The target is a cupin domain-containing protein from Streptomyces.

Target sequence: MDVFRPFERRSDGPQVDFIDLAVVPPGSEIGRHRHGDDEEWYVVLEGSATMLLDGEEFPVSAGDIIINRPFGEHGLRNDSDRDVRLFVFQASR

Starting binder sequence: QDVELVEDEDGNYTLDVNSNDPEILKAAEKHKKELEKFAKEVAKAGSEEDAAEVIRDFFKKVQGEPDREALKAIVAIVAAILLQIFSQ

Predicted complex (target, then binder):
């Protein structure tokens, strides 16, 4: 999995923690994890995958925007045969 | 109606925003020329690393936004631009 982080918050900067471009190859995943007081957006730029959000799984594909709310748990699994391209944005309160 | 990106024959982009969200409208008007330049530059990027650099340069210009809701509106417009550029 390739992750390019063009932006990362400094301690005195705006309330954006980071912005990533990620390429998730077939069979790879972004591991399930729980967030604190933050909000994370997954924007599927290309491909399709399975999203885990707060104990549920559902398909996502290019054009979908998933907003992971504060104190939620989420992950993403590429169970397709093509790369998934994501734009990821995270902001803390 | 939403955020649309219209490309001309020379590869230049015009940002056309039709949103009911006043924060998105305000962000689009404030940053219209920067967003249009961003779209052209990211469309020409030859790699993910190059695209990431274009995104970083754009967000350095808007990093001083004091309002979290204003910044989220900018991110939503950027996401819509990326979706249209990476669409099949």
């Amino acid at each position: 999995m390739d992750v390019f982080r063009p932006f990362e918050r400094r301690s005195d900067g705006p309330q954006v923690d980071f912005i990533d471009l990620a390429v998730v190859p077939p069979g790879s995943e972004i591991g399930r994890h729980r967030h604190g007081d933050d909000e994370e957006w997954y924007v599927v730029l290309e491909g399709s995958a399975t999203m885990l959000l707060d104990g549920e799984e559902f398909p996502v594909s290019a054009g979908d925007i998933i907003i992971n709310r504060p104190f939620g748990e989420h992950g993403l699994r590429n169970d397709s045969d093509r790369d998934v391209r994501l734009f990821v944005f995270q902001a803390s309160r | 109606q939403d955020v649309e990106l219209v490309e001309d024959e020379d590869g230049n982009y015009t940002l056309d925003v039709n949103s009911n969200d006043p924060e998105i409208l305000k962000a689009a008007e404030k940053h219209k020329k920067e967003l249009e330049k961003f779209a052209k530059e990211v469309a020409k990027a030859g790699s993910e690393e190059d695209a990431a650099e274009v995104i970083r340069d754009f967000f350095k210009k808007v990093q001083g936004e004091p309002d979290r809701e204003a910044l989220k509106a900018i991110v939503a417009i950027v996401a819509a631009i990326l979706l249209q550029i990476f669409s099949q």

All structures and outcomes here are computed predictions, with no affinity measurements behind them.

The first trial put proline in place of the binder's Ala76, a third-helix residue that rested on the target's Trp41. This was expected to reduce affinity greatly, so the starting design remained the incumbent, the best so far and the basis for the next trial. No reliable bound arrangement emerged. Proline lacks a backbone amide hydrogen and probably distorted the helix.

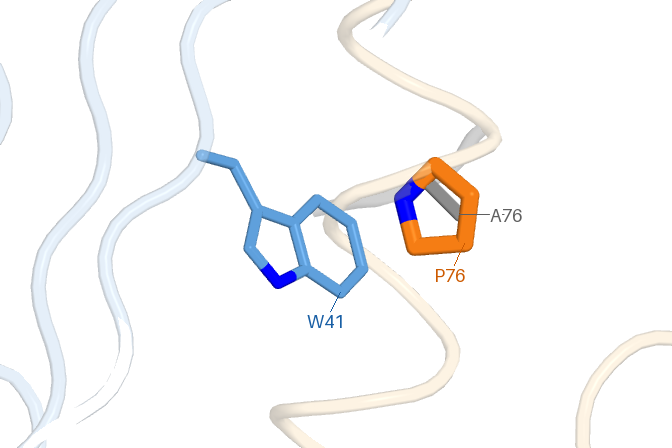
Proline in place of Ala76 near Trp41, overlaid on the earlier pose, with the old side chain gray, the new one orange and target residues blue. Dashes in these pictures mark polar contacts in a single prediction; some don't hold up in repeat predictions, and the text doesn't count them.

Trial 2 put aspartate in place of Glu48, in the second helix, which touched the target's Phe4 and Val23 and formed a salt bridge with its Arg85. The substitution was expected to enhance affinity and was carried forward. Aspartate kept those contacts and also packed against Arg85. Elsewhere, the binder's Leu71 reached the target's Pro14, while Ala52 left the target's Pro6. The shorter side chain may have held the same charge in place with less flexibility.

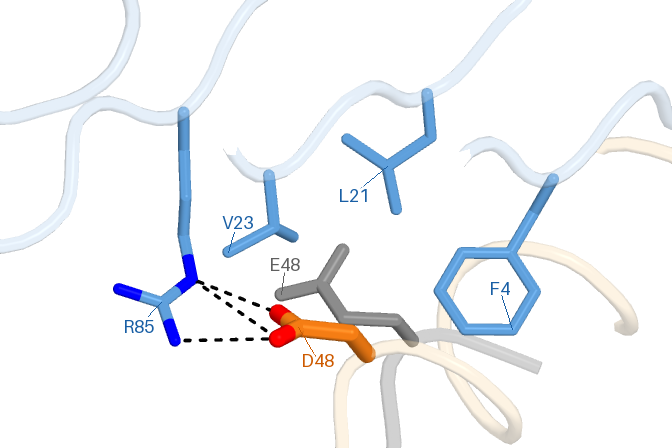
Aspartate in place of Glu48, with the target's Phe4, Leu21, Val23 and Arg85.

Trial 3 combined valine in place of Ala52, which now touched the target's Phe4, with leucine in place of Lys72, which paired with the target's Glu39 and lay against its Phe89. The variant was expected to be a much weaker binder and could not be placed with confidence. Losing the salt bridge or forcing branched valine into a tight helical site might explain this, but the two effects could not be separated.

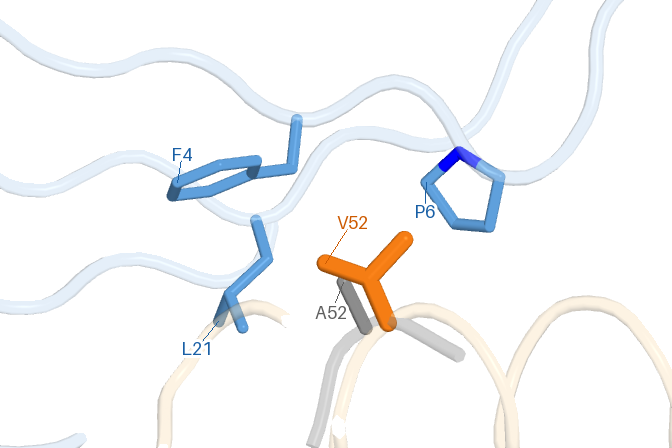
Valine in place of Ala52, with the target's Phe4, Pro6 and Leu21.

In trial 4, tyrosine went in place of Arg68, a third-helix residue that touched the target's Gln15 and Ala91 and formed a salt bridge with Glu39, though close to the like-charged Arg93. A large reduction in affinity was expected, and the model found no convincing pose. The long, positive side chain apparently offered more than any relief from repulsion could repay.

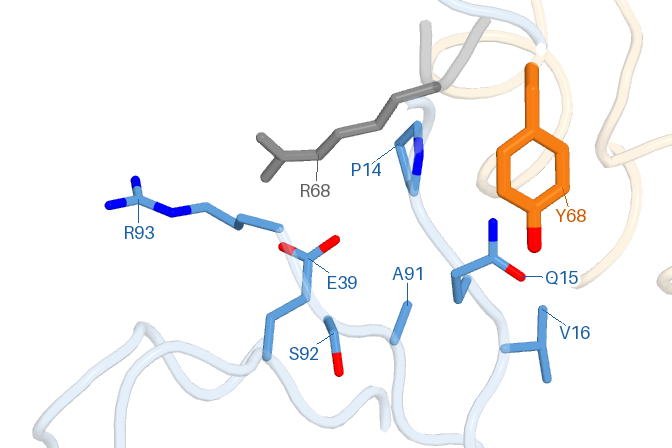
Tyrosine in place of Arg68, with target residues including Gln15, Glu39, Ala91 and Arg93.

Trial 5 placed serine at the position of Asp48, the partner of the target's Phe4, Val23 and Arg85. This design was expected to be a far weaker binder. Serine still touched Phe4, and the binder's Ala52 regained Pro6, but Val23 was lost and the salt bridge gave way to a hydrogen bond. A neutral hydroxyl seemed a poor replacement for a carboxylate opposite arginine.

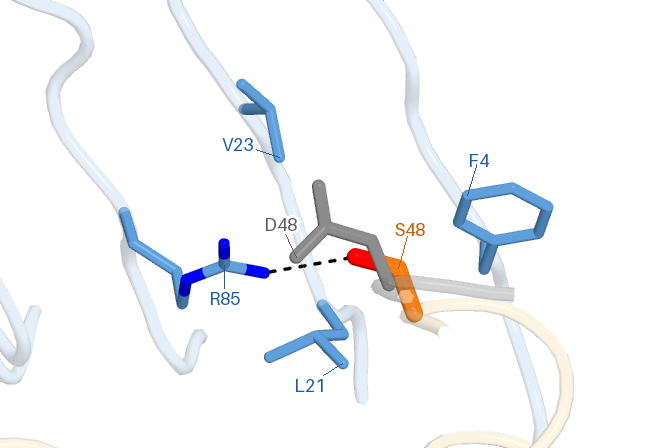
Serine in place of Asp48, with the target's Phe4, Leu21, Val23 and Arg85.

Trial 6 tested methionine in place of Arg56, which lay on the target's Pro6 from the second helix. It was expected to reduce affinity. Methionine still met Pro6, and the binder's Gln63 picked up the target's Phe7, so the contacts did not account for the decline.

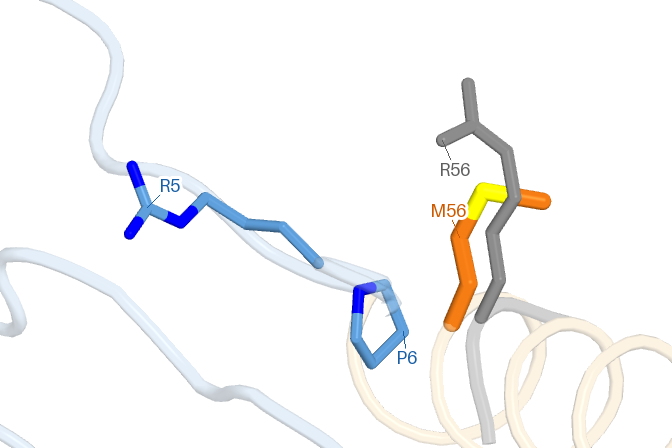
Methionine in place of Arg56, with the target's Arg5 and Pro6.

Trial 7 brought leucine in place of Phe59, a second-helix residue in contact with the target's Ile19. A much weaker binder was expected, and its position on the target was uncertain. Leucine is also hydrophobic, but its shorter, branched shape may not have filled the space left by the ring.

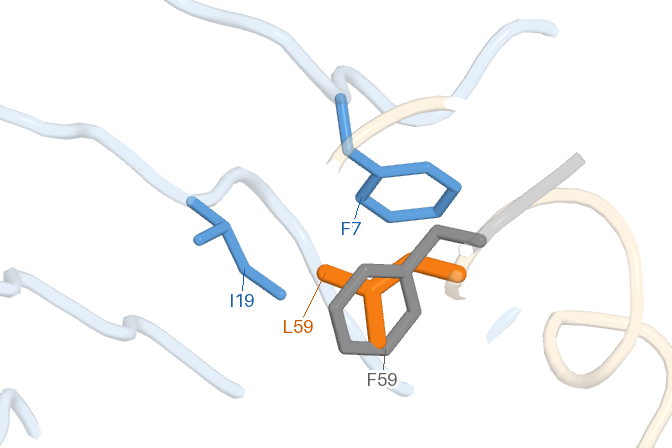
Leucine in place of Phe59, with the target's Phe7 and Ile19.

Trial 8 put tryptophan in place of Asp48, with its salt bridge to the target's Arg85 and packing on Phe4 and Val23. Affinity was expected to fall. The ring touched all of those residues and extended to the target's Leu21 and Leu45, while the binder's Gln63 met Phe7. The broader nonpolar contact probably made up for only part of the lost charge pairing.

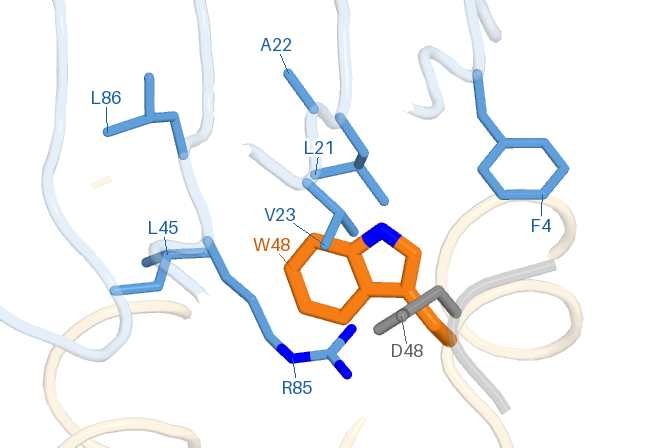
Tryptophan in place of Asp48, with target residues including Phe4, Leu21, Val23, Leu45 and Arg85.

In trial 9, phenylalanine stood in place of Ile55, which touched the target's Pro6 from the second helix. The result was expected to be a weaker binder. Phenylalanine kept Pro6 and also reached the target's Phe87, so no lost contact explained the outcome, although the rigid ring may have fitted awkwardly.

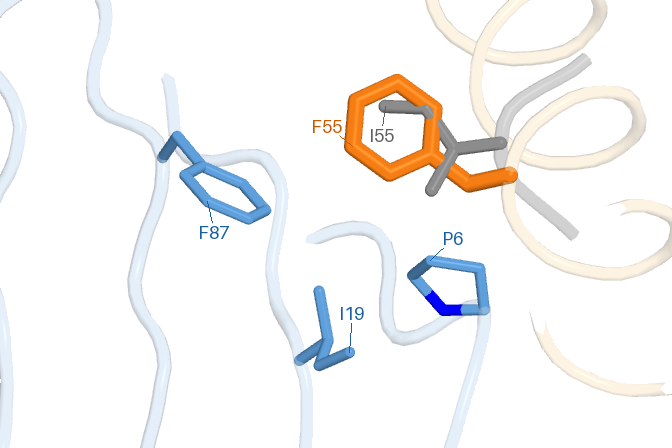
Phenylalanine in place of Ile55, with the target's Pro6, Ile19 and Phe87.

Trial 10 introduced tryptophan in place of Ala52, a neighbor of the target's Phe4. This was expected to reduce affinity sharply. Tryptophan settled against the target's Leu21 and Val23 instead, and the binder's Asp48 and Glu49 both lost Phe4. Arg68 also moved away from the target's Arg93. The bulky ring seemed to have shifted the binder at a spot where alanine allowed a close approach.

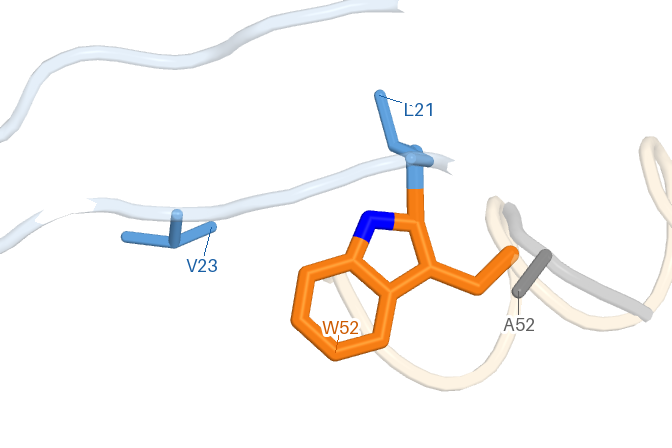
Tryptophan in place of Ala52 near the target's Leu21 and Val23, with the old binder overlaid on the new pose.

Trial 11 tried histidine in place of Phe59, which leaned on the target's Ile19. It was expected to be a weaker binder. Histidine made no lasting target contact, and the third helix shifted its grip: Leu71 gained the target's Phe89, but Arg68 lost Gln15, Lys72 lost Phe89 and Ala76 lost Trp41. A smaller, polar ring probably suited this hydrophobic patch poorly.

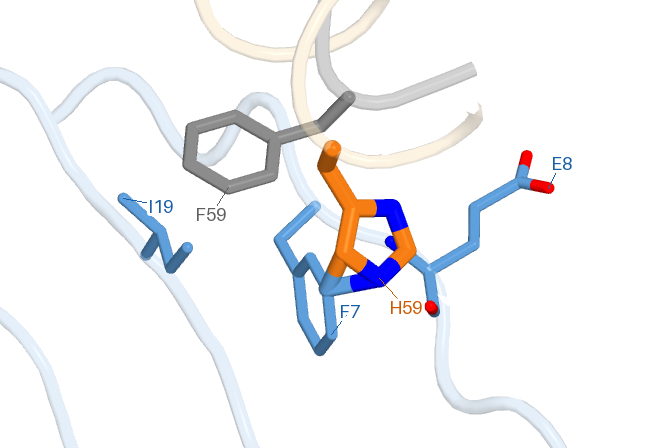
Histidine in place of Phe59, with the target's Phe7, Glu8 and Ile19.

Trial 12 set tyrosine in place of Phe86, which met the target's Leu45 from the end of the third helix. With affinity expected to be enhanced, this design became the incumbent. Tyrosine packed on Leu45 just as before, leaving the gain unexplained by contacts. Its hydroxyl may have been comfortable at a partly exposed edge.

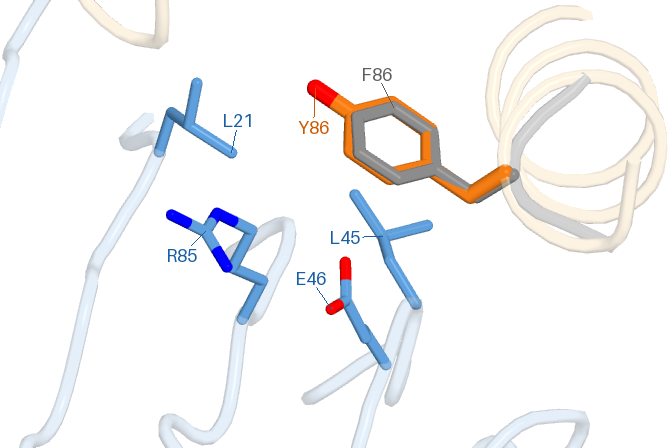
Tyrosine in place of Phe86, with the target's Leu21, Leu45, Glu46 and Arg85.

Trial 13 put lysine in place of the binder's Glu9, a loop residue with no consistent target contact. Affinity was expected to stay about the same, and the incumbent stood. Lysine was likewise clear of the target, which likely explains why reversing the charge mattered so little.

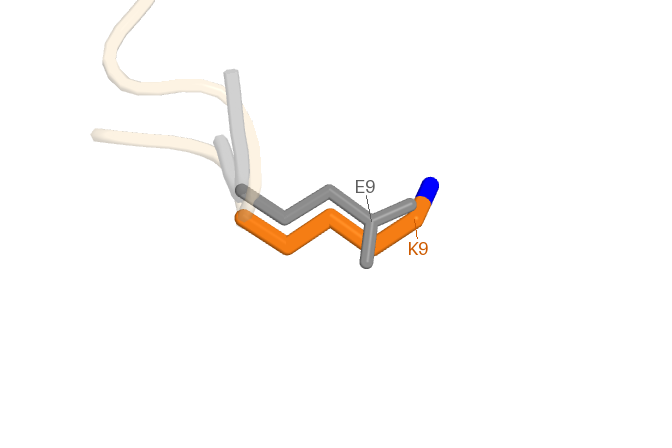
Lysine in place of Glu9, with no target residue near enough to show.

In trial 14, methionine went in place of Phe59, the partner of the target's Ile19. The variant was expected to be a comparable binder, and phenylalanine was retained. Methionine held Ile19 and also touched the target's Phe7. Its long, flexible, nonpolar chain could apparently cover a surface that leucine and histidine could not.

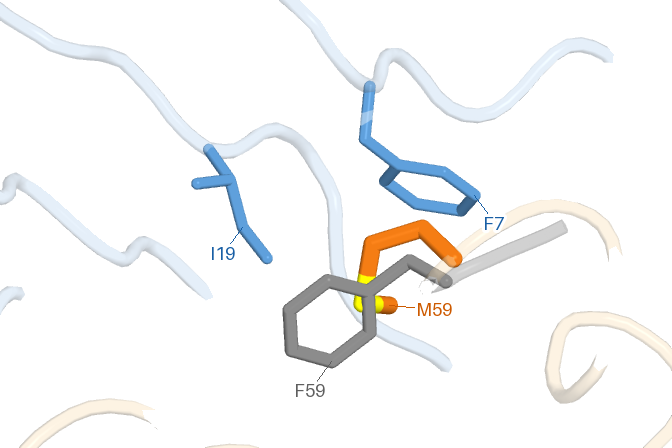
Methionine in place of Phe59, with the target's Phe7 and Ile19.

Trial 15 tested valine in place of Tyr86, which lay against the target's Leu45. A far weaker binder was expected. Valine still touched Leu45, so a change of partners was not the explanation. It may have covered less surface than either aromatic ring, and its branching next to the backbone is less favorable in a helix.

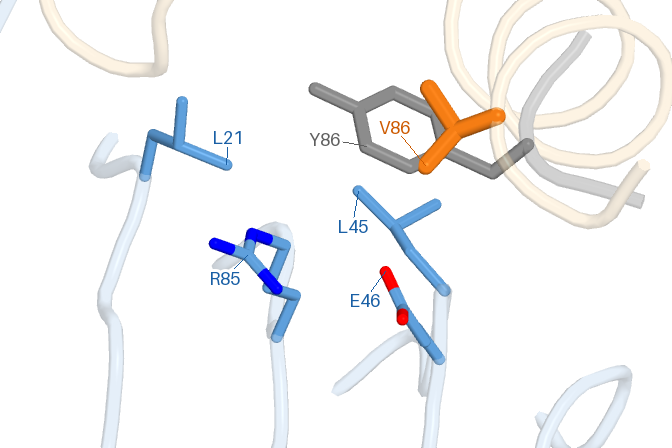
Valine in place of Tyr86, with the target's Leu21, Leu45, Glu46 and Arg85.

Trial 16 put glycine in place of Ala28, in the binder's first helix and without any regular target contact. Affinity was expected to be essentially unchanged, so alanine stayed. Glycine made no contact either. It often destabilizes helices, but any such cost did not show here.

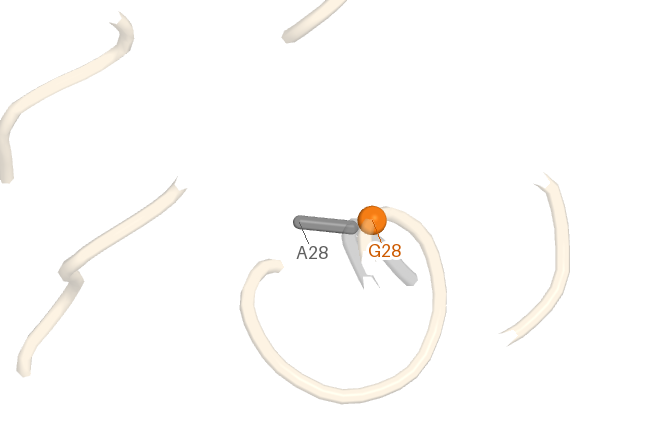
Glycine in place of Ala28, with no target residue within drawing range.

Trial 17 paired glutamate in place of Lys60, a second-helix residue not steadily touching the target, with leucine in place of Val75, which sat on the target's Phe87 and Phe89 from the third helix. Together they were expected to enhance affinity, and both entered the incumbent. Glu60 remained out of contact, while Leu75 kept Phe89 and exchanged Phe87 for the target's Val16 and Ile19. The binder's Phe59 also gained Val16, and Arg68 gained Ala91 and Ser92, although Lys72 lost Phe89. Leucine's longer reach into the hydrophobic patch was a plausible cause, but neither substitution was tested alone.

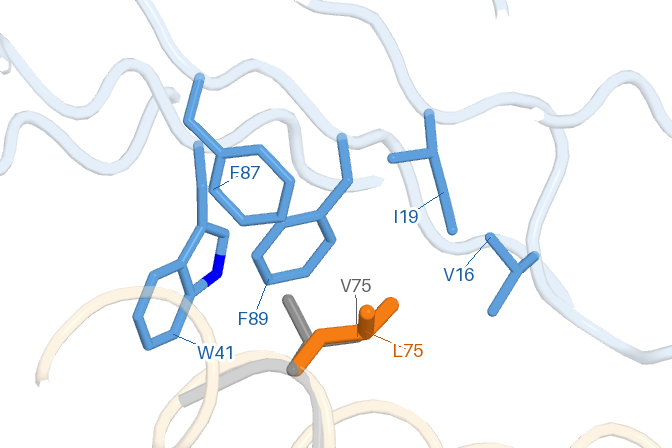
Leucine in place of Val75, with the target's Val16, Ile19, Trp41, Phe87 and Phe89.

Trial 18 placed lysine at the position of Asp48, which touched the target's Phe4 and Val23 and paired with Arg85. This was expected to reduce affinity greatly, and no trustworthy pose was found. A positive charge facing Arg85 probably turned attraction into repulsion, consistent with the declines predicted for serine and tryptophan.

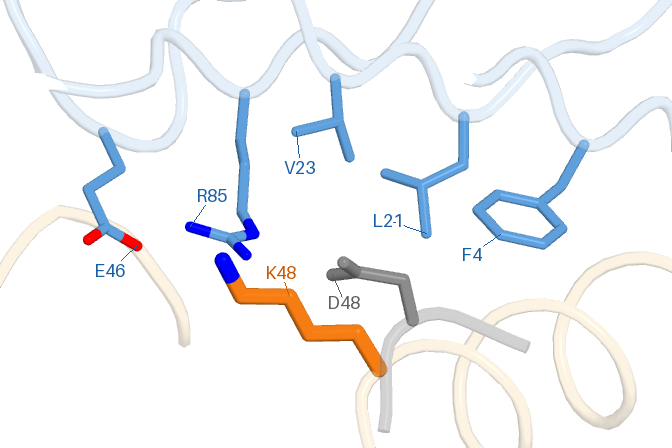
Lysine in place of Asp48, overlaid on the earlier pose, with the target's Phe4, Leu21, Val23, Glu46 and Arg85.

The best design overall came from trial 17 and differed from the start by Asp48, Glu60, Leu75 and Tyr86. It was expected to be a much stronger binder than the starting design, and its interface was modelled with confidence.

Final binder sequence: QDVELVEDEDGNYTLDVNSNDPEILKAAEKHKKELEKFAKEVAKAGSDEDAAEVIRDFFEKVQGEPDREALKAILAIVAAILLQIYSQ

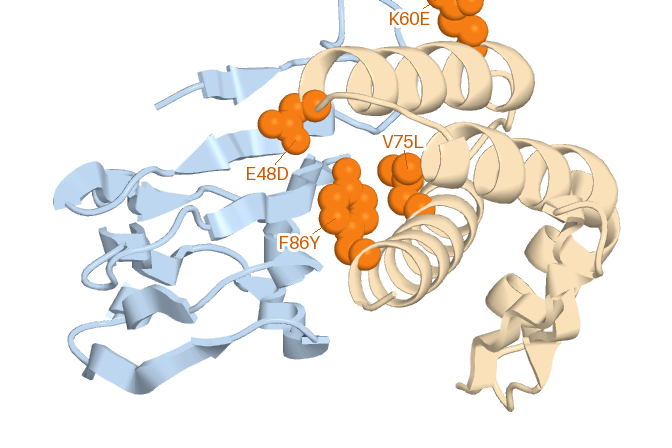
The final complex, with the target pale blue, the binder pale orange and the side chains that differ from the start as orange spheres.

The predictions favored a binder whose second and third helices covered the target's hydrophobic strands, with complementary charges at the margins. In the third helix, Leu75 met the target's Val16, Ile19 and Phe89, Ala76 met Trp41, and an aromatic residue at 86, preferably tyrosine, met Leu45. Val78, Ala79, Leu82 and Leu83, though never varied, filled out the surface around the target's Val43, Leu45 and Phe87. In the second helix, the favored choices were small alanine at 52 beside the target's Phe4, isoleucine at 55 and arginine at 56 over Pro6, and phenylalanine or methionine at 59 against Ile19.

The clearest charge preference was for an acid at binder position 48 opposite the target's Arg85, with aspartate ahead of glutamate. At the other margin, the predictions favored keeping Arg68 near the target's Gln15 and Ala91. Lys72 paired with the target's Glu39, though its contribution was never isolated.

They argued against proline at 76, a neutral or positive residue at 48, large rings at 52 or 55, methionine at 56, leucine or histidine at 59, tyrosine at 68 and valine at 86. Touching more of the target was not enough, as tryptophan at 48 and phenylalanine at 55 showed: the modelled interface favored side chains that matched the local shape and charge.